The target was the DUF192 domain-containing protein from Bacillota.

Target sequence: MCMLLNITKECEVLDSVEVASTFVKRLKGLLGRDSLAIGNGLLIKPCNSVHCFFMKFPIDVAFVDKNNRVVRIIGNMKPGSISPIISSAHFVIEANAGELTSCLEAGDEIKIYN

Starting binder sequence: GPTRTLVVDMELEGKPQTLVSEVPEEADPAEVAEAVREVARAMLKQAPSPEDAVEHLREHIRSLLN

Modelled complex:
């Protein structure tokens, strides 16, 4: 489990980020979960588009490039939604609706810390 | 990274479906096939048809390879 820090704004964004390191974990994402705990998130790498078809709750999604810069934030993605392909993104972070959009914006540098 | 073509047969709402997609070579094909079936069934709950669920799943997999 890792923390998500916003380096540009000098704040903690998420307390506990799970990294989906295998293809099967990335494919399943948040499948079967009724909720995320406050401060929790999922990091999916590589990934450049988010699919909410099997989701049960809305999420915020941050798209991050290879230099750990946020290139796009999409807030409050409802179950059944699909993001555009963000070609500059290398990975995504998913969290509860409101938890990324309140603390991140495009251009911010982030860090994933153990 | 290196990929292989995986063919996954499944039945959704009584209709046969086949998903053909590139997947990472290091992933276990049997594990991937079962995950694909599980995700497809979950997607179908919100998709208008089995065919739409399979197409969305194919695009989802593609997004994870970049």
């Amino acid at each position: 489990m890792c923390m998500l820090l916003n380096i540009t704004k000098e704040c903690e964004v998420l307390d506990s980020v799970e990294v989906a390191s295998t293809f099967v974990k990335r494919l399943k994402g948040l499948l079967g979960r009724d909720s995320l705990a406050i401060g929790n998130g999922l990091l999916i790498k590589p990934c450049n588009s988010v699919h909410c078809f099997f989701m049960k709750f809305p999420i915020d999604v941050a798209f991050v490039d290879k230099n750990n810069r946020v290139v796009r934030i999409i807030g409050n993605m409802k179950p059944g939604s699909i993001s555009p392909i963000i070609s500059s993104a290398h990975f995504v972070i998913e969290a509860n609706a409101g938890e990324l959009t309140s603390c991140l914006e495009a251009g911010d540098e982030i860090k994933i810390y153990n | 990274g290196p990929t292989r073509t995986l063919v996954v047969d499944m039945e959704l709402e009584g209709k046969p479906q086949t998903l053909v997609s590139e997947v990472p070579e290091e992933a276990d094909p049997a594990e991937v096939a079962e995950a694909v079936r599980e995700v497809a069934r979950a997607m179908l709950k919100q998709a208008p048809s089995p065919e739409d669920a399979v197409e969305h799943l194919r695009e989802h997999i593609r997004s994870l390879l970049n």

All structures and the effect of every mutation were inferred from a model's predictions, not measured.

## Mutant 1: Q46Y

Q46Y, in the binder's first helix, strengthened predicted binding. Glutamine had touched target Phe53 and hydrogen-bonded to the backbone of Phe53 and Gly80. Tyrosine gave up those bonds and lay against Phe53, Pro79 and Gly80, suggesting that a broad ring suited this largely nonpolar patch. The mutant became the working design.

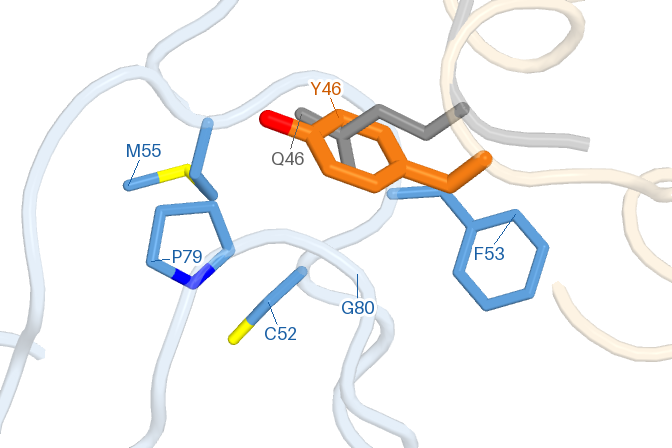
Q46Y, with the old side chain in gray, the new one in orange, and target residues including Phe53, Pro79 and Gly80 in blue. The close-ups each come from a single predicted structure, whose polar contacts are dashed; the description keeps to bonds found in a majority of the models.

## Mutant 2: A35T

A35T, also in the first helix, left predicted affinity about the same and was not kept. Threonine retained alanine's contacts with target Val24 and Lys28 and added Leu27, but binder Val39 lost touch with Lys28. The two changes may have offset each other.

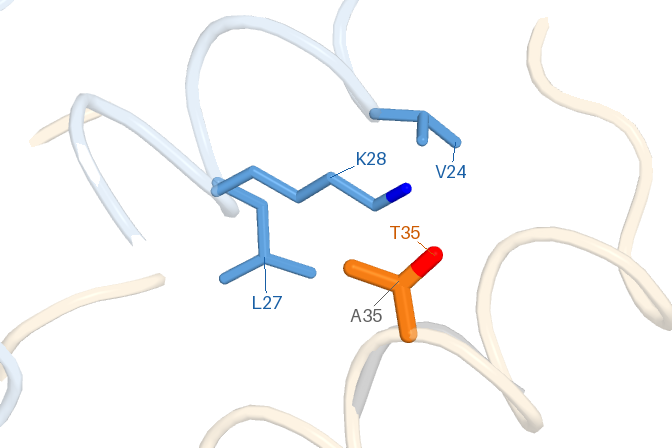
A35T beside target Val24, Leu27 and Lys28.

## Mutant 3: E38K

The first-helix charge reversal E38K brought a predicted gain and entered the working design. Glutamate had formed a salt bridge with target Lys28 and touched Leu31. Lysine lost both interactions and put a positive charge near Lys28. Since like charges repel, the contacts did not explain the gain.

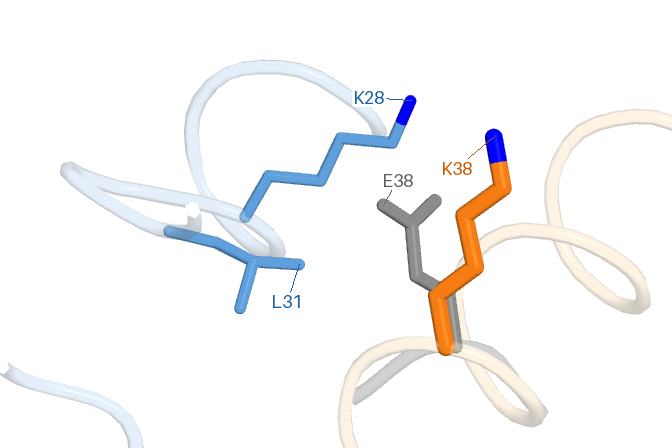
E38K with target Lys28 and Leu31.

## Mutant 4: M43Q

With M43Q in the first helix, predicted affinity fell sharply. Methionine had rested against target Phe53 and Phe54, whereas the mutant could not be placed reliably on the target. A polar amide may have suited those rings poorly in this particular sequence, but there were no dependable new contacts to examine. Met43 stayed.

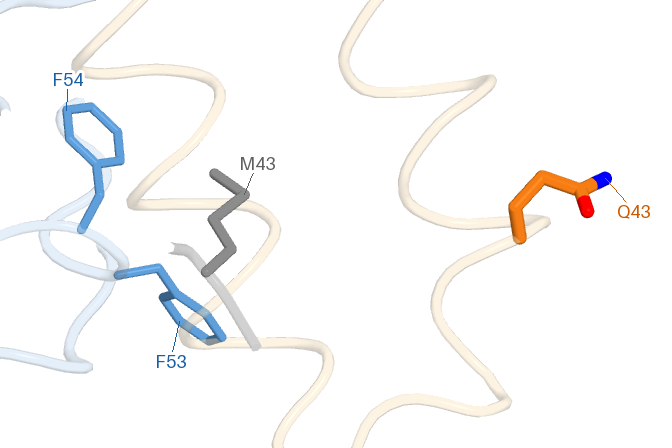
M43Q, overlaid on the earlier design's pose, with target Phe53 and Phe54.

## Mutant 5: L64A

L64A, in the second helix, caused a large predicted loss and was discarded. Leucine had reached target Phe23, Arg26, Leu27 and Cys47; alanine touched Phe23 and made a backbone hydrogen bond to Arg26. Binder Ser63 also lost its contacts with target Asn48 and Ser49. The shorter side chain probably left a hydrophobic space unfilled.

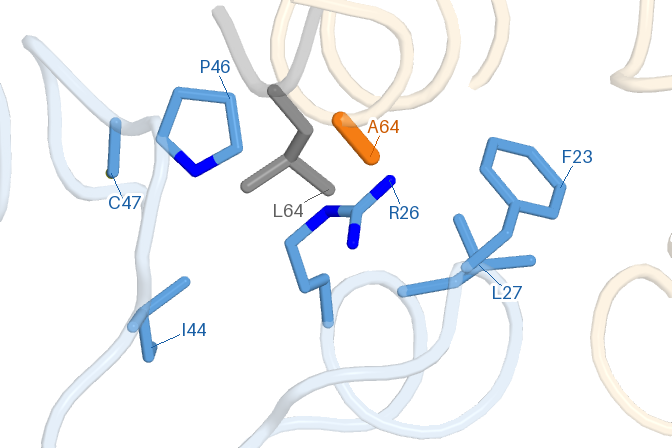
L64A among target residues including Phe23, Arg26, Leu27 and Cys47.

## Mutant 6: V32Y

V32Y, in the first helix, made the design much less likely to bind, by the model. Tyrosine kept valine's contact with target Phe23 and added Leu27, yet binder Ser63 parted from target Asn48 and Ser49. The bulky ring may have shifted the binder, gaining local contact at a cost elsewhere. Val32 was retained.

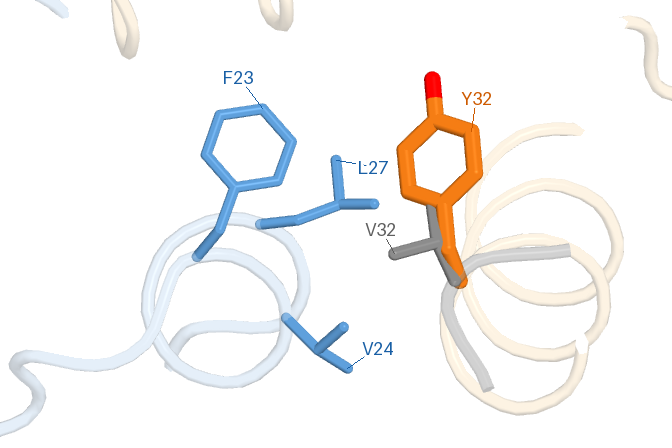
V32Y near target Phe23, Val24 and Leu27.

## Mutant 7: H60V

Predicted binding was far weaker after H60V in the second helix. Histidine had hydrogen-bonded to the backbone of target Leu27 while lying against His51 and Phe54. Valine, whose short side chain cannot hydrogen-bond, kept only His51. The site appeared to need histidine's reach, its polar nitrogen or both, and His60 remained.

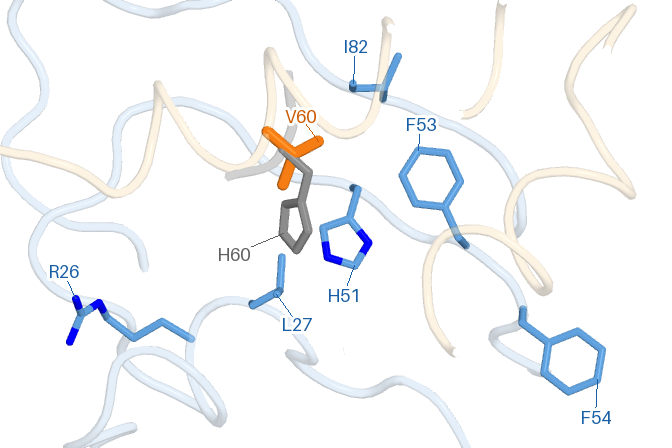
H60V with target residues including Leu27, His51 and Phe54.

## Mutant 8: A42V and Y46N

Together, the first-helix mutations A42V and Y46N lowered predicted affinity steeply, and neither was kept. Valine touched target Phe54 as alanine had. Asparagine still met target Phe53 and Gly80 and hydrogen-bonded to the Phe53 backbone, but lost tyrosine's contact with Pro79. Loss of the ring, crowding at binder position 42, or both could have been responsible.

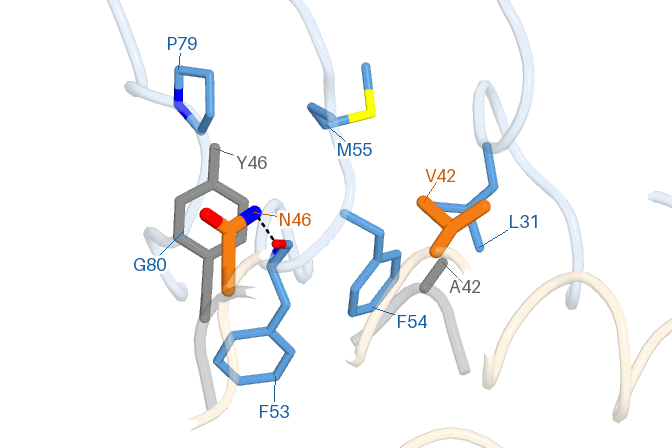
Y46N and A42V with target residues including Phe53, Phe54, Pro79 and Gly80.

## Mutant 9: L65I

L65I, at the end of the second helix, made no appreciable difference to predicted binding. Both isomers only grazed target Phe23 and Pro46, so moving the side chain's branch point probably mattered little. The working design kept Leu65.

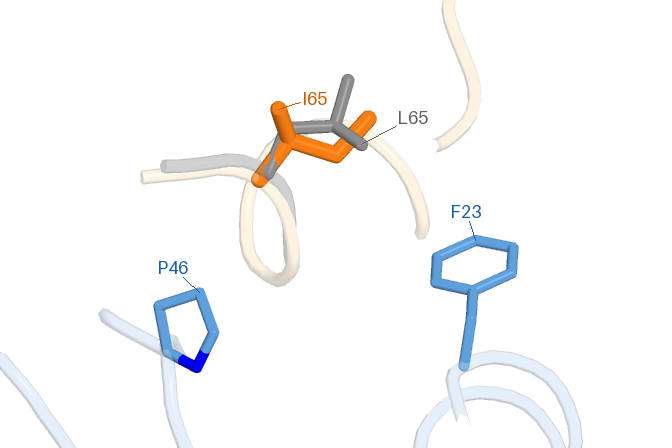
L65I beside target Phe23 and Pro46.

## Mutant 10: K38E and M43Q

Predicted affinity held roughly steady when K38E and M43Q were combined in the first helix, and the pair was not adopted. Glutamate restored the salt bridge to target Lys28 and the contact with Leu31, while glutamine touched target Phe53 but not Phe54. M43Q alone had caused a large predicted loss, so its effect depended on binder residue 38. Perhaps the salt bridge steadied the helix when packing was reduced.

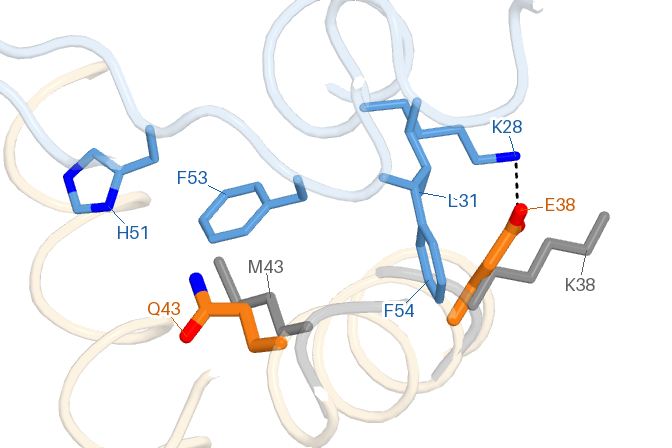
M43Q and K38E with target Lys28, Leu31, His51, Phe53 and Phe54.

## Mutant 11: P24Y and N66I

P24Y in the second strand and N66I at the binder's C-terminus produced a large predicted loss, and both were dropped. Tyrosine met target Phe23, as proline had. Isoleucine lay against target Pro46, Cys47 and Asn48, where asparagine had merely brushed Pro46. The added contacts did not explain the loss, which could not be assigned to either mutation.

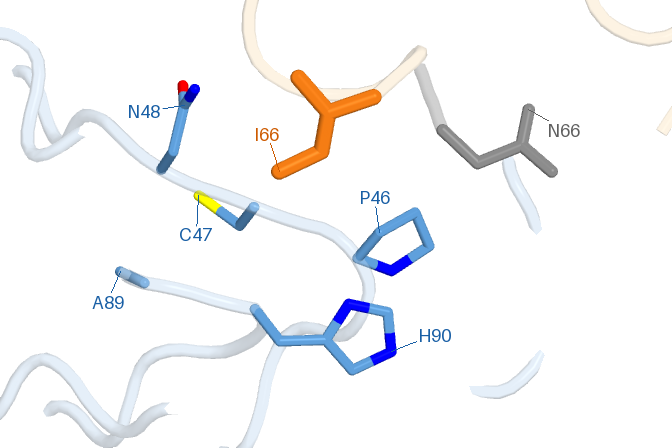
N66I with target residues including Pro46, Cys47 and Asn48.

## Mutant 12: H60N

H60N, in the second helix, greatly weakened predicted binding and was rejected. Although asparagine can donate hydrogen bonds, it did not reproduce histidine's bond to the backbone of target Leu27. It touched only His51, and binder Ala42 also lost contact with target Phe54. Polarity without histidine's length and shape was apparently insufficient.

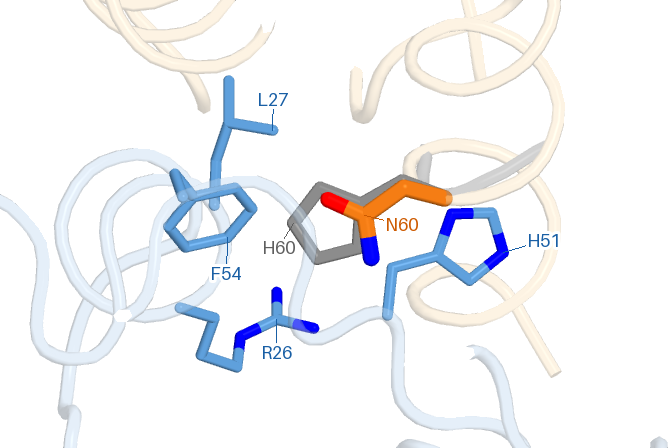
H60N near target Arg26, Leu27, His51 and Phe54.

## Mutant 13: A35S and A42L

With A35S and A42L in the first helix, predicted affinity fell, so both alanines stayed. Serine only skimmed target Val24, Leu27 and Lys28, where alanine had rested on Lys28. Leucine kept the contact with target Phe54 and added Leu31. Either the added polarity or the added bulk might have been unfavorable.

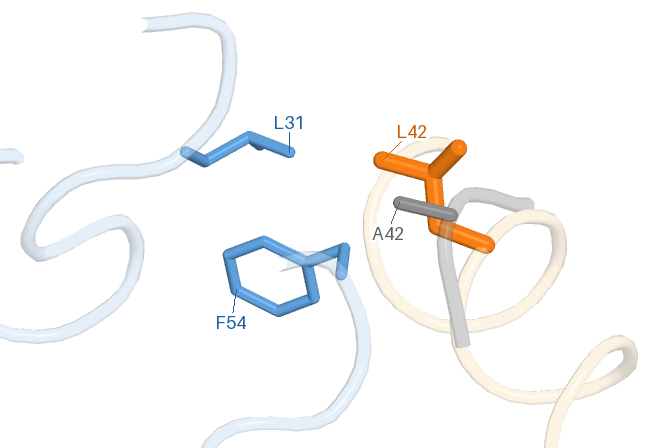
A42L with target Leu31 and Phe54.

## Mutant 14: A27G and K38E

A27G, in the loop before the first helix, and K38E together raised predicted affinity, giving a new working design. Glutamate regained its contacts with target Lys28 and Leu31. Glycine lost alanine's contact with target Phe23, but neighboring binder Glu26 now touched target Thr22 and Phe23 and hydrogen-bonded to the Phe23 backbone.

Because K38E undid an earlier mutation, this design differed from mutant 1 only by A27G, which isolated the glycine as the source of its predicted advantage over that mutant. A more flexible loop may have let Glu26 settle against the target.

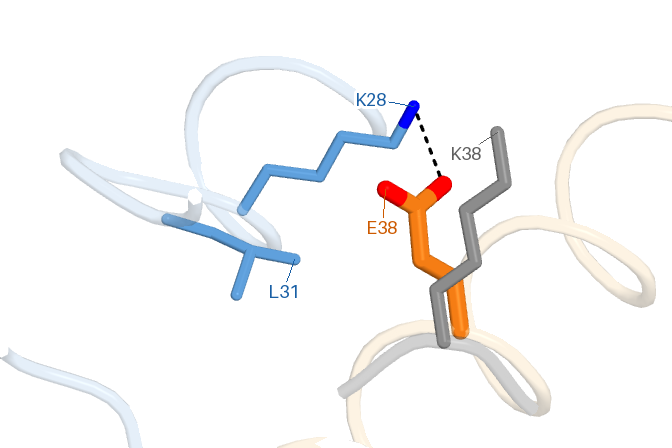
K38E beside target Lys28 and Leu31.

## Mutant 15: H60F and L64F

By the model, the second-helix pair H60F and L64F made binding much less likely, and it was set aside. The rings touched the same target residues as their predecessors, but the hydrogen bond to the target Leu27 backbone disappeared. Binder His56 also left target Phe53 and Ile82, and binder Glu31 left target Val24. The missing bond and the extra bulk were both plausible causes.

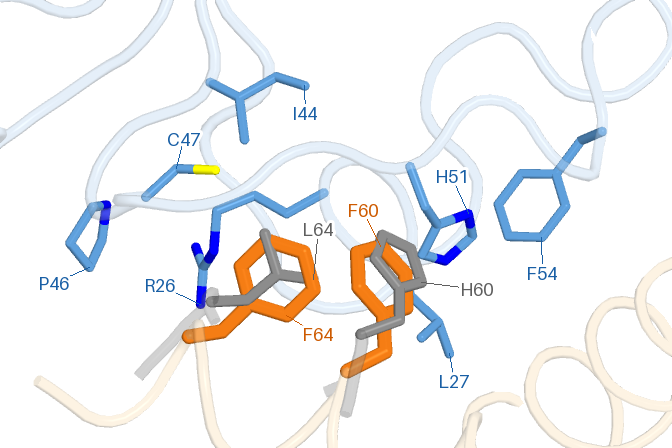
L64F and H60F with target residues including Arg26, Leu27, Cys47, His51 and Phe54.

## Mutant 16: M43A

Predicted binding was essentially unchanged by M43A in the first helix, and the working design kept methionine. Alanine still touched target Phe53, though no longer Phe54. As in mutant 10, the long side chain seemed dispensable when the binder carried Glu38.

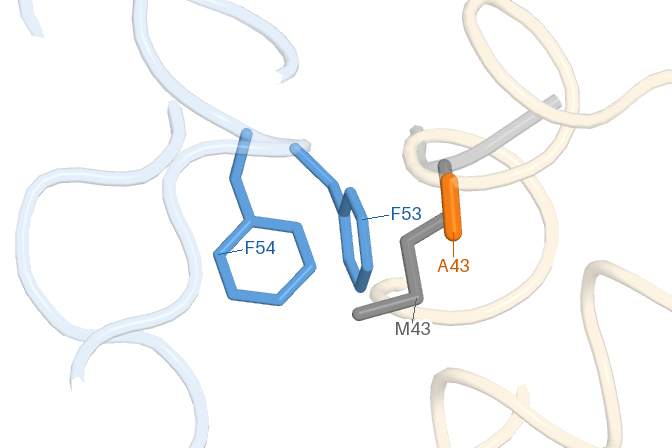
M43A next to target Phe53 and Phe54.

## Mutant 17: A42Y and S63Q

A large predicted loss followed A42Y and S63Q, one in each helix, and neither was carried forward. Tyrosine met target Leu31 instead of Phe54. Serine had made backbone hydrogen bonds with target Asn48 and Ser49, whereas glutamine touched Ile85 instead. Binder Glu26 also lost its hold on target Thr22 and Phe23. Either larger residue could have displaced the binder.

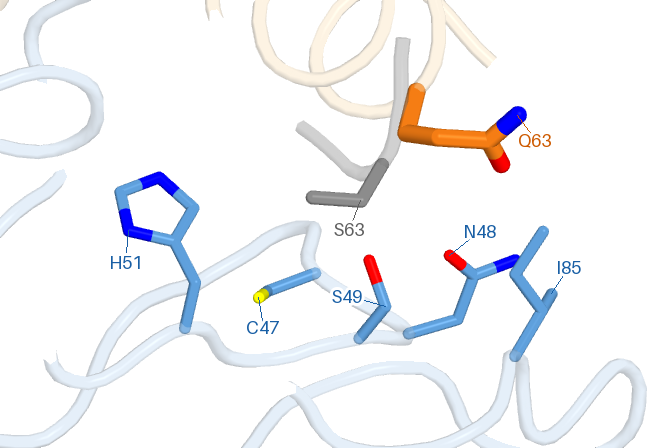
S63Q with target residues including Asn48, Ser49 and Ile85.

## Mutant 18: S63N

S63N alone, in the second helix, sharply reduced predicted affinity, so Ser63 stayed. Asparagine still touched target Ser49, but the hydrogen bonds to the Asn48 and Ser49 backbone were gone, as were binder Glu26's contacts with target Thr22 and Phe23. Serine's small size probably allowed the two backbones to approach closely.

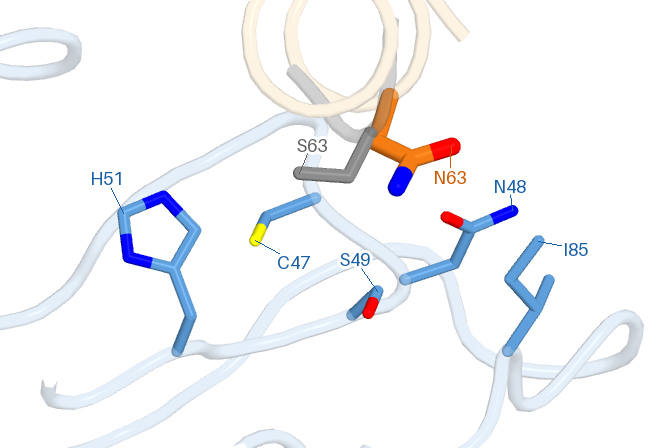
S63N among target Cys47, Asn48, Ser49, His51 and Ile85.

## Mutant 19: P24I

P24I, in the second strand, left predicted binding much weaker and was not kept. Isoleucine preserved the contact with target Phe23, but binder Val23 and Ile61 both lost theirs, and binder Glu31 separated from target Val24. Proline's rigid ring may have held the surrounding binder residues in position.

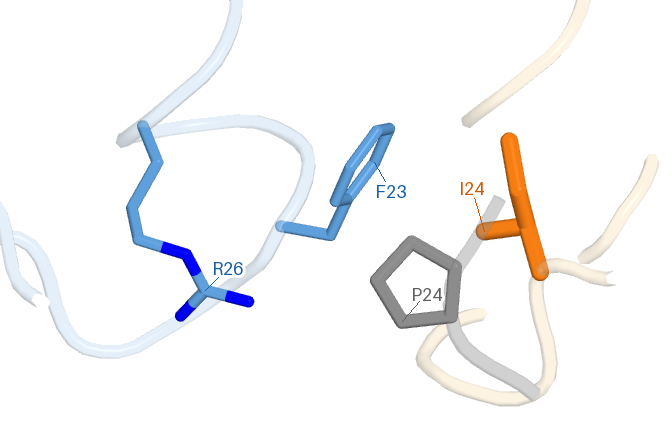
P24I with target Phe23 and Arg26.

## The final design

The best design was mutant 14, which carried A27G and Q46Y and had far stronger predicted binding than the starting binder.

Final binder sequence: GPTRTLVVDMELEGKPQTLVSEVPEEGDPAEVAEAVREVARAMLKYAPSPEDAVEHLREHIRSLLN

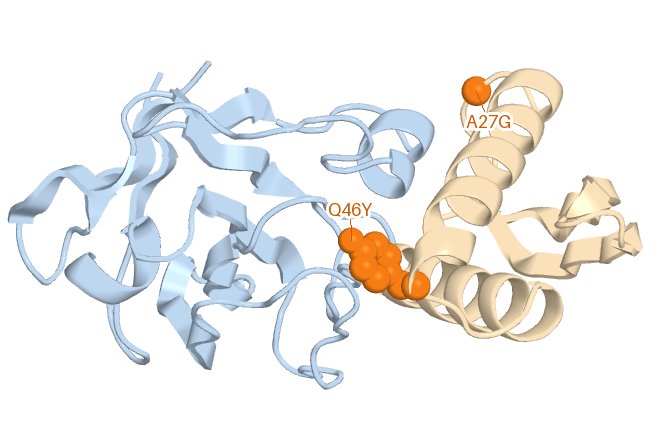
The final complex, with the target in pale blue, the binder in pale orange, and side chains that differ from the start as orange spheres.

The predictions favored a binder that covered two nonpolar regions of the target. Around target Phe23, they preferred rigid Pro24, compact Val32 and the aliphatic bulk of Leu64, with flexible Gly27 in the binder's loop. At target Phe53 and Pro79, they preferred aromatic Tyr46 to glutamine. Two binder residues also hydrogen-bonded to the target backbone: His60, with its polar ring, and the small Ser63. Every mutant that replaced either suffered a large predicted loss.

The predictions also argued against shrinking binder Leu64, replacing Pro24 or placing a large ring at position 32. Alanine looked safest at binder position 42, although larger residues were tried only alongside other mutations. Binder position 38 accepted either charge, but Met43 was replaced without predicted cost only when Glu38 could pair with target Lys28.